The surface that this binder covers is a broad, mostly greasy face built from the target's helices, with a short loop stretch at one edge. Leucine, isoleucine, alanine, methionine and cysteine side chains line its middle, while acidic residues and an occasional arginine sit around them. The target is a MazG nucleotide pyrophosphohydrolase domain-containing protein from Muribaculaceae, and the binder is a 69-residue minibinder that lays two helices across that face. No one has measured binding here: the structures and the effects of every substitution alike come from computer prediction.

Target sequence: MENKDKPLSTEIPQMSDKEFEDTIRLAIKTYGKEAQTQMLFEEMSELQNALCKLARNRGTADQVCEEIADVMIMCLQMAHIYGTKRIEQWANRKMIRLKDRLNHDSQTKA

Starting binder sequence: DEEDLEDMSLFEIFSLVLDAVYELVEDYIEKNEDSDGDDSDDDLQKLVQQIIDLIVMFLIMVIQRRRRQ

Here is the predicted structure of the unmutated complex.
């Protein structure tokens, strides 16, 4: 059974933390806050399209991963633009709520 | 595990999240081939929630890394 090739991530070059953060900052400086906000809308739409294809048995994991990567990068840019502290507070609150939900579902699914 | 992630670079964490998404989507695809169509809607919603959870976790880790610098 020859299944899928290894994940695409094994082909991606390594990047230092400084280089990672500098790339995020450079993208915002190069294109501008308004253009990157528009790009976020486009990437979220592409992710929705990829997920819709999965629902009809037409998508692939690689396609979804590509769009997820784009969305994750754009979210980091938005955090830089709009302020990381408020975003961190909300994200942490949502993770706590998720942990509680998973814990509850685990106890009731017997 | 979550605690072990503090030793990884941001790029390694980014890559790890993408590997996790890949596995989740592959699991969905395999399960959907064995399941009736009605169950696939619930599985897709679960997949979407899991992906959102991974994205949120990633964002938190990157933001927390900045505060420690």
């Amino acid at each position: 059974m020859e299944n899928k090739d290894k994940p695409l991530s094994t082909e991606i070059p390594q990047m230092s933390d400084k280089e990672f953060e500098d790339t995020i900052r450079l993208a915002i400086k190069t294109y501008g806050k308004e253009a990157q906000t528009q790009m976020l809308f486009e990437e979220m739409s592409e992710l929705q399209n990829a997920l819709c294809k999965l629902a009809r048995n037409r998508g692939t994991a690689d396609q979804v991963c590509e769009e997820i990567a784009d969305v994750m990068i754009m979210c980091l840019q938005m955090a830089h633009i709009y302020g990381t502290k408020r975003i961190e507070q909300w994200a942490n609150r949502k993770m706590i709520r998720l942990k509680d939900r998973l814990n509850h579902d685990s106890q009731t699914k017997a | 595990d979550e605690e072990d992630l503090e030793d990884m670079s941001l790029f390694e964490i980014f890559s790890l999240v993408l590997d996790a998404v890949y596995e989740l989507v592959e699991d969905y695809i395999e399960k959907n081939e064995d399941s009736d169509g009605d169950d696939s809607d619930d599985d897709l919603q679960k997949l979407v929630q899991q992906i959102i959870d991974l994205i949120v976790m990633f964002l938190i880790m990157v933001i927390q890394r900045r505060r420690r610098q």

In the starting model, the binder's first helix places Phe14, Leu18, Val21 and Val25 along the target's Ile73, Met72, Ala69, Ile68, Cys65 and Leu54. Its second helix sets Phe58, Leu59 and Val62 near the target's Met72 and Leu76, with Ile60 and Ile63 reaching toward Ala91, Met95, Ile87 and Glu88. At the end of that helix, the binder's Arg65, Arg66 and Arg67 form salt bridges with the target's Asp17, Glu21 and Glu88. Each mutant below is compared with the current lead, which at first is this starting design.

The first mutant carries the substitution Phe58 to Gln, in the binder's second helix, and predicted affinity falls. Phe58 lies against the target's Met72 and Leu76, whereas the model finds no reliable placement for Gln58. A likely reason is that a polar side chain is a poor replacement for an aromatic one between two greasy residues. The starting design stays the lead.

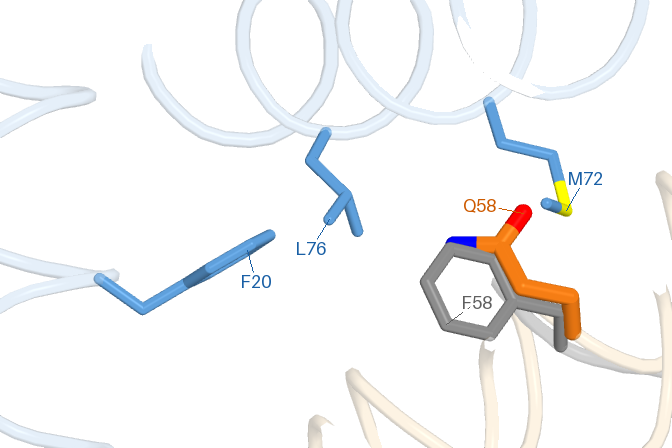
Phe58 to Gln, with the old side chain in gray, the new one in orange and the target's Phe20, Met72 and Leu76 in blue. Here and below, any dashes link polar atoms that lie close in one sampled model; the text follows the consensus of the predictions, so the two can differ.

Next comes Val62 to Leu, one turn further along the same helix. This substitution is predicted to impair binding. Val62 touches the target's Leu76, but the position of Leu62 is uncertain in the model. Both side chains are hydrophobic, so the larger size of leucine may be what fits badly here. The lead is unchanged.

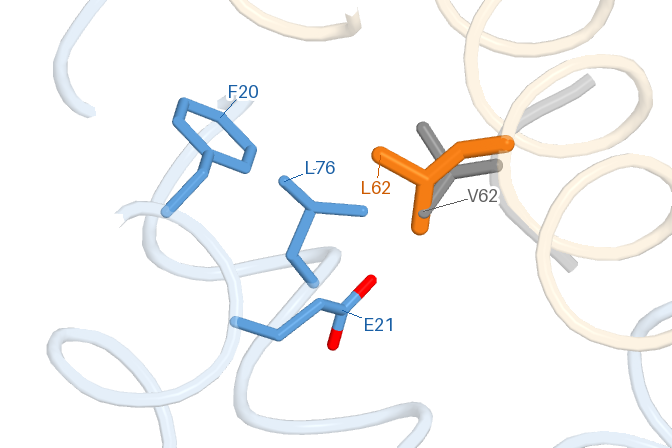
Val62 to Leu, shown beside the target's Phe20, Glu21 and Leu76.

Another mutant combines Lys46 to Ala with Gln64 to Asn, and its predicted affinity is essentially unchanged. Lys46 has no steady contact with the target, and neither does Ala46. Gln64 only grazes the target's Glu88, and the shorter Asn64 does the same. With so little at stake at either position, a flat result is unsurprising, and the pair is not carried forward.

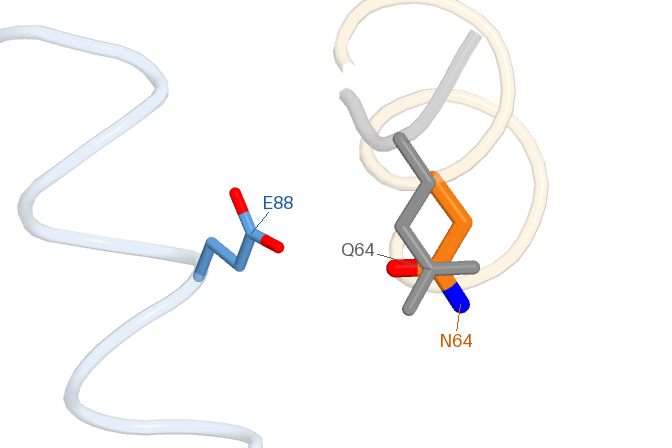
Gln64 to Asn, from the double mutant, near the target's Glu88.

Leu44 to Glu and Phe58 to His are then made together, and the pair is disfavored by the calculation. Glu44 still lies on the target's Ala55, and His58 still reaches Met72 and Leu76. Elsewhere, though, the binder's Val48, Val56 and Met57 lose contacts with the target's Leu51, Ala91 and Met95. Both substitutions put more polar groups against hydrophobic residues, which may be costly, but the double mutant cannot say which one matters more. The lead stays as it was.

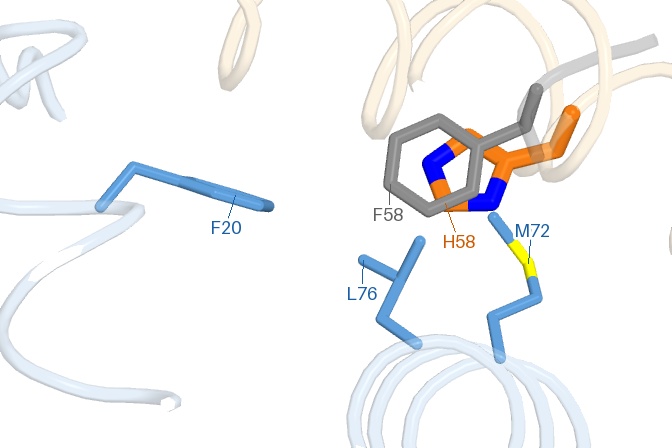
Phe58 to His, from the double mutant, facing the target's Phe20, Met72 and Leu76.

The following mutant changes Ile63 to Leu, near the end of the second helix, and predicted affinity rises sharply. Ile63 touches the target's Ile87 and Glu88; Leu63 keeps both and adds Ala79 and Thr84. The two side chains are equal in size but branch differently, so the gain probably reflects a shape that fills this pocket better. A few contacts elsewhere are lost, including the binder's Phe14 with the target's Phe20. Leu63 is carried forward in the new current lead.

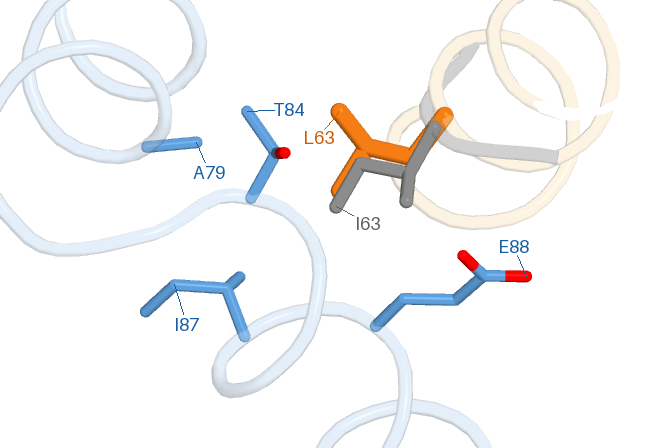
Ile63 to Leu, surrounded by the target's Ala79, Thr84, Ile87 and Glu88.

On the first helix, Tyr22 to His leaves predicted affinity about level. Tyr22 rests on the target's Ala61 and Cys65. His22 keeps those neighbors and adds a hydrogen bond to Asp62, while a hydrogen bond between the binder's Glu12 and the target's Gln14 disappears. The new polar contact may simply be offset by what is lost. Tyr22 remains in the lead.

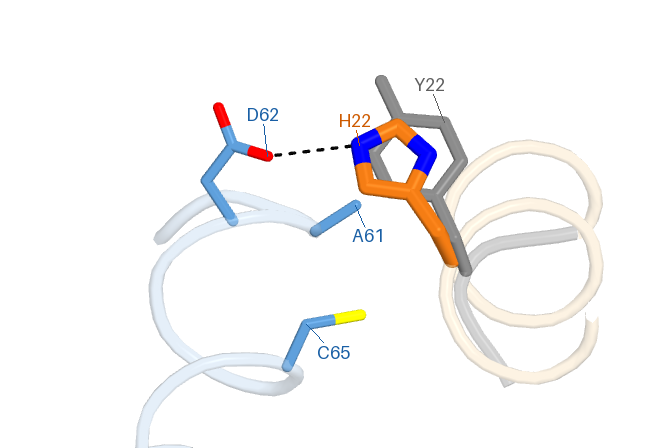
Tyr22 to His, beside the target's Ala61, Asp62 and Cys65.

Phe11 to Leu, near the start of the same helix, also produces little predicted change. Phe11 contacts the target's Ile12, Gln14 and Met15; Leu11 keeps Ile12, gives up the other two and meets Phe20 instead. One set of mostly hydrophobic contacts appears to stand in for another. The substitution is not kept.

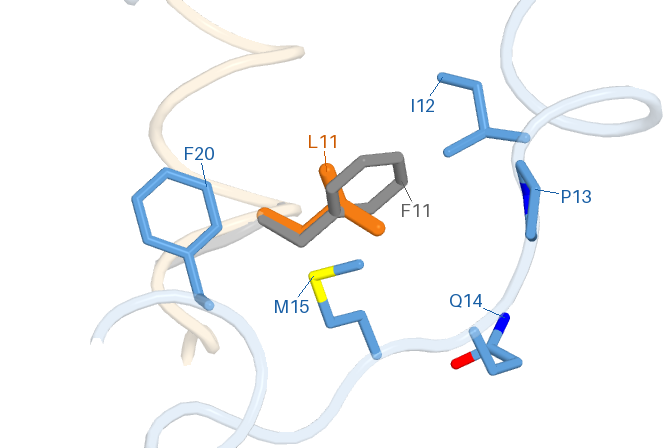
Phe11 to Leu, against the target's Ile12, Pro13, Gln14, Met15 and Phe20.

The mutant with Arg65 to Lys is favored by the calculation. Both side chains are positively charged, and both form a salt bridge with the target's Asp17. The binder's Phe11 gains a contact with the target's Pro13, while Glu12 loses its hydrogen bond to Gln14. These contacts do not clearly explain the improvement. Lys65 joins Leu63 in the current lead.

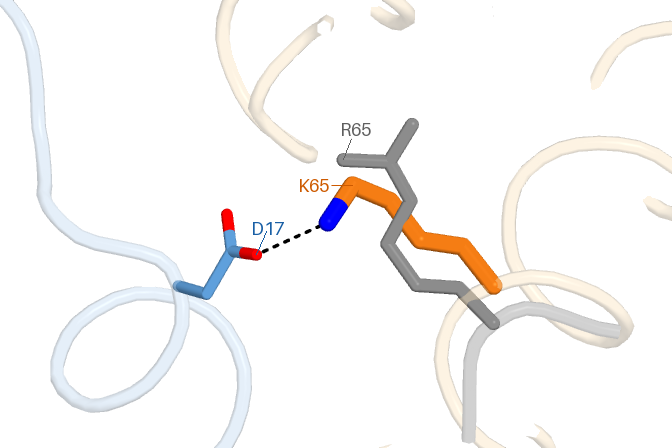
Arg65 to Lys, reaching toward the target's Asp17.

Two substitutions follow together, Leu10 to Gln on the first helix and Ile60 to Leu on the second, and predicted affinity increases. The backbone of residue 10 keeps its hydrogen bond to the target's Asp17. Gln10 still touches Asp17 and Phe20 but no longer Glu21, and Leu60 keeps Ile60's contacts with Ala91, Asn92 and Met95. Further along the binder, Gln64 and Arg67 gain contacts with Glu88, and Gln69 with Asp17. Those additions may help, but the gain cannot be assigned to either substitution. Both enter the current lead.

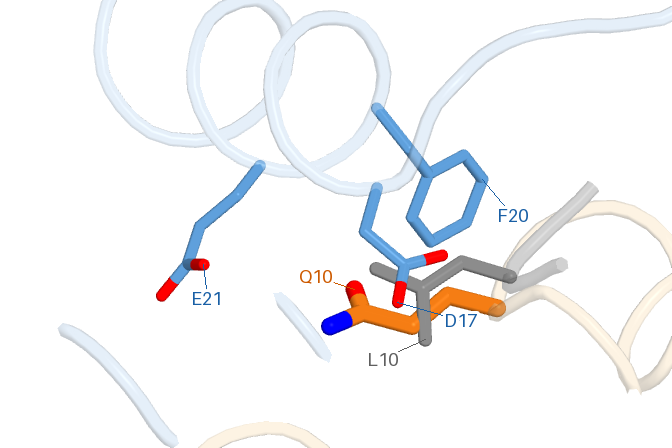
Leu10 to Gln, from the double mutant, near the target's Asp17, Phe20 and Glu21.

Phe11 is now replaced by Gln, with predicted affinity holding steady. Phe11 sits on the target's Met15 and Phe20. Gln11 keeps both, and its side chain adds hydrogen bonds to the backbone of Pro13 and Met15. Those polar contacts may make up for the lost aromatic ring. Phe11 stays in the lead.

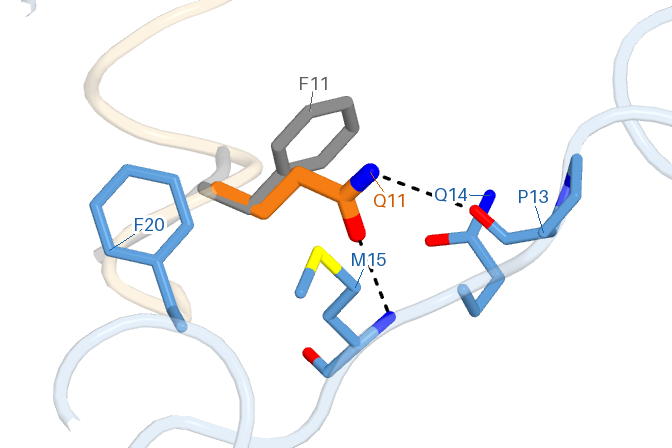
Phe11 to Gln, with the target's Pro13, Gln14, Met15 and Phe20.

With Gln64 to Arg, the calculation again sees no real difference. Gln64 lies against the target's Glu88, while Arg64 drops that contact for a hydrogen bond to Asn92. Trading one modest contact for another is consistent with the flat result, and Gln64 is retained.

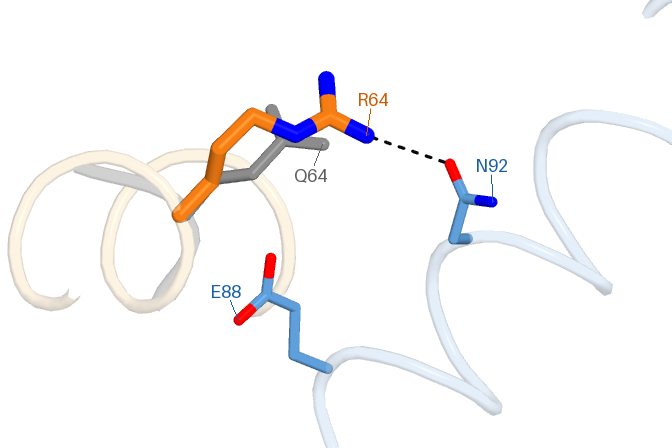
Gln64 to Arg, between the target's Glu88 and Asn92.

Leu18 to His puts a more polar ring in the middle of the first helix, and predicted affinity barely moves. Leu18 touches the target's Ile68, Ala69 and Met72. His18 keeps the last two, loses Ile68, gains Cys65 and hydrogen-bonds to the backbone of Cys65. That bond may compensate for the lost hydrophobic contact. The lead keeps Leu18.

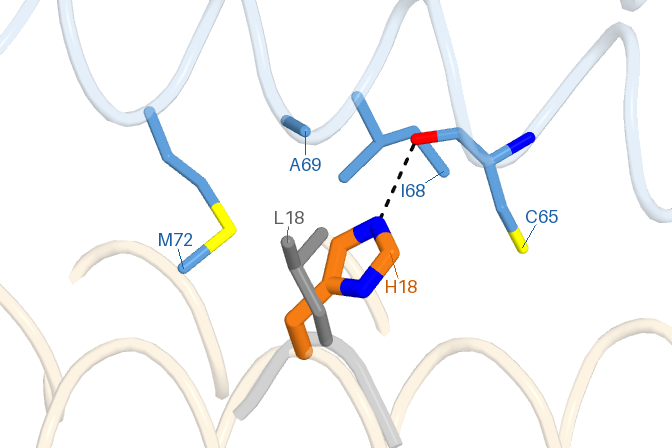
Leu18 to His, over the target's Cys65, Ile68, Ala69 and Met72.

In the second helix, Leu59 to Arg is predicted to impair binding severely. Leu59 lies on the target's Cys75 and Leu76, but the model cannot place Arg59 with confidence. Burying a charged side chain against such greasy neighbors is a probable cause. Leu59 stays.

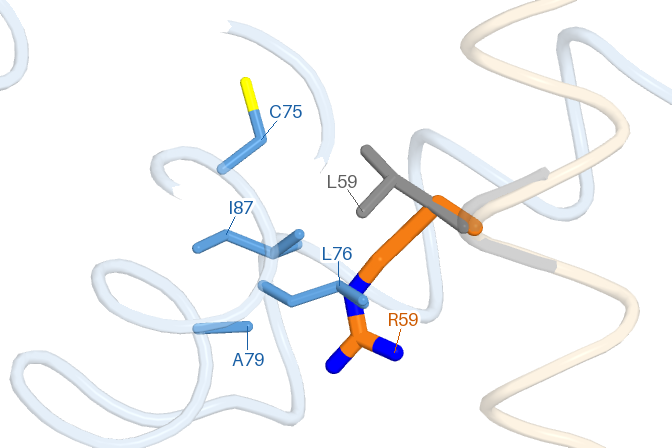
Leu59 to Arg, by the target's Cys75, Leu76, Ala79 and Ile87.

Lys65 to Arg restores the starting residue in the improved background, and predicted affinity is nearly the same. Arg65 keeps the salt bridge with the target's Asp17 and lies more closely against it, while the binder's Leu63 loses Ala79. Either positive charge seems to serve here, so the earlier advantage of lysine may depend on its surroundings. The lead keeps Lys65.

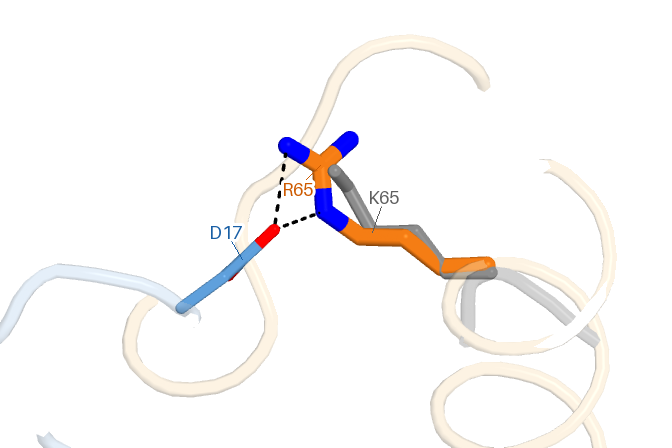
Lys65 to Arg, next to the target's Asp17.

Leu63 to Ile is a similar reversal, and this time predicted affinity decreases. Leu63 now touches the target's Leu76, Ala79, Thr84, Ile87 and Glu88; Ile63 loses the first two. The binder's Arg66 also loses a hydrogen bond to Thr84. As before, leucine's shape appears to suit the pocket better, and it remains in the lead.

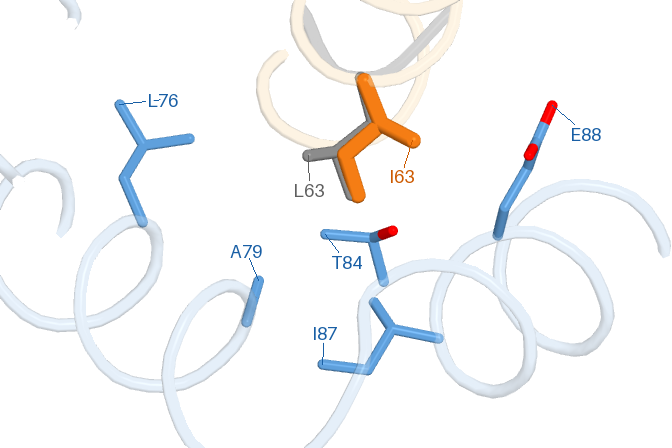
Leu63 to Ile, within the target's Leu76, Ala79, Thr84, Ile87 and Glu88.

A double mutant pairs Leu63 to Glu with Lys65 to Ala, and it is predicted to bind less well. Glu63 loses the target's Leu76, Ala79 and Ile87 and brings its negative charge close to Glu88. Ala65 has no steady contact, so the salt bridge with Asp17 is gone. Either change could plausibly hurt, but their shares cannot be separated. Neither is adopted.

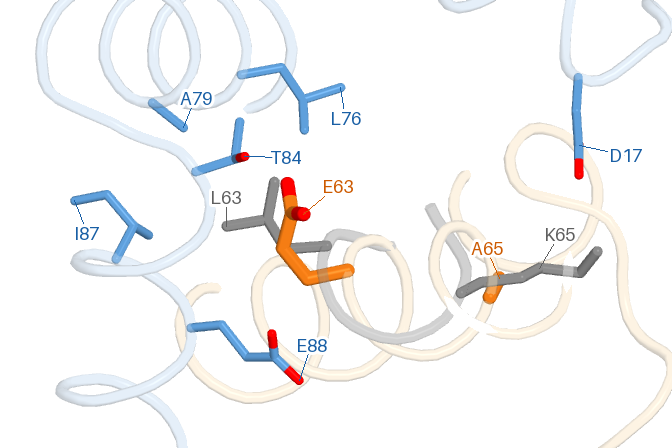
Leu63 to Glu and Lys65 to Ala, with the target's Asp17, Leu76, Ala79, Thr84, Ile87 and Glu88.

Ile55 to Val trims a hydrophobic side chain in the second helix, with no meaningful predicted effect. Ile55 makes only slight contact with the target's Val71 and Met72, and Val55 rests on Met72. Since both are hydrophobic and the contact is small, the tolerance makes sense. Ile55 is kept.

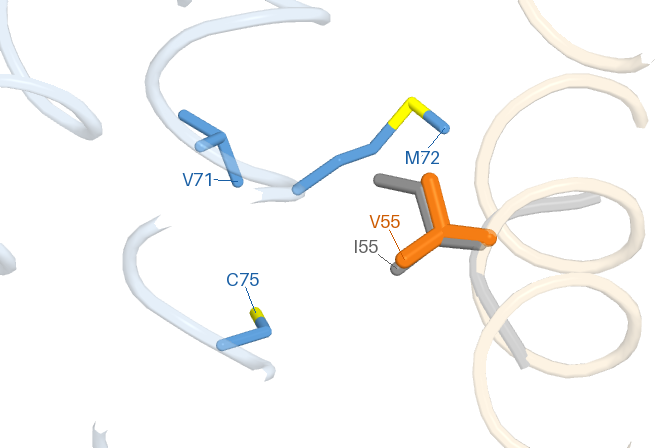
Ile55 to Val, near the target's Val71, Met72 and Cys75.

Asp53 to Glu lengthens an acidic side chain, and predicted affinity stays about where it was. Both residues touch the target's Leu98, and Glu53 adds a salt bridge with Arg101. The contacts do not show why this extra bridge brings no gain. Asp53 remains.

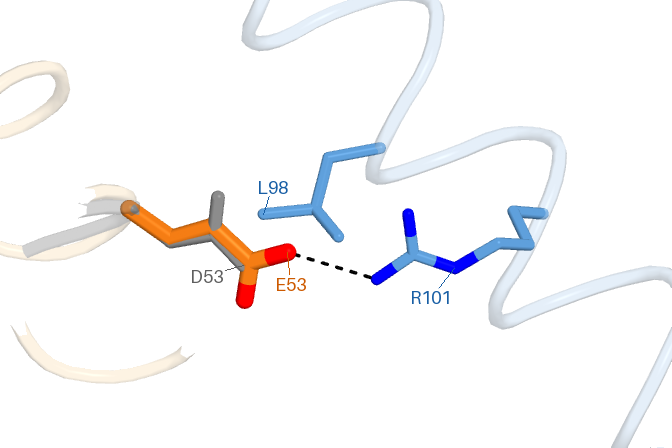
Asp53 to Glu, by the target's Leu98 and Arg101.

The best design overall is therefore the lead carrying Leu10 to Gln, Ile60 to Leu, Ile63 to Leu and Arg65 to Lys, with a predicted affinity far above that of the starting design.

Final binder sequence: DEEDLEDMSQFEIFSLVLDAVYELVEDYIEKNEDSDGDDSDDDLQKLVQQIIDLIVMFLLMVLQKRRRQ

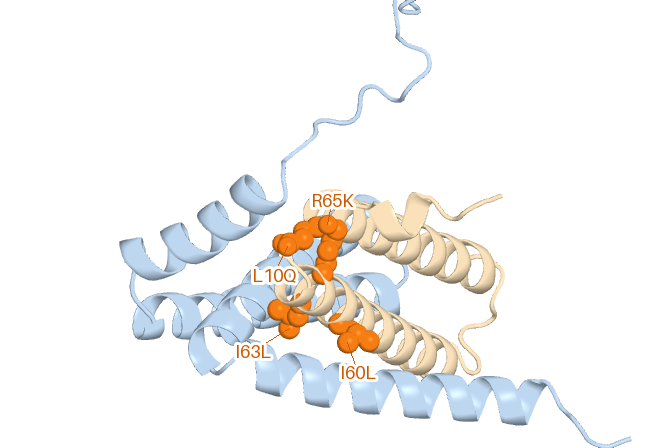
The whole final complex, with the target in pale blue, the binder in pale orange and the side chains that differ from the start as orange spheres.

What this target wants, according to the predictions, is a hydrophobic second helix with well-fitted side chains. Position 63 gives the clearest lesson: leucine is favored over isoleucine in both directions, reaching the target's Ala79 as well as Ile87 and Glu88. Leucine at 59 and valine at 62 are also favored over the alternatives tried, and arginine at 59 is the change to avoid most. At 58 the predictions favor phenylalanine, though histidine was tested only alongside another substitution.

Around the rim, a positive charge at position 65 suits the target's Asp17, and lysine or arginine may serve equally well. Losing that charge looks unwise, but alanine was tried only together with glutamate at 63. Gln10 and Leu60 arrived as a pair, so their separate value is unknown. The first helix is more forgiving where it was tested: positions 11, 18 and 22 accept polar replacements that keep some contacts and add hydrogen bonds, without predicted gain. An added polar contact is therefore no promise of improvement, and the predictions favor protecting the greasy core first.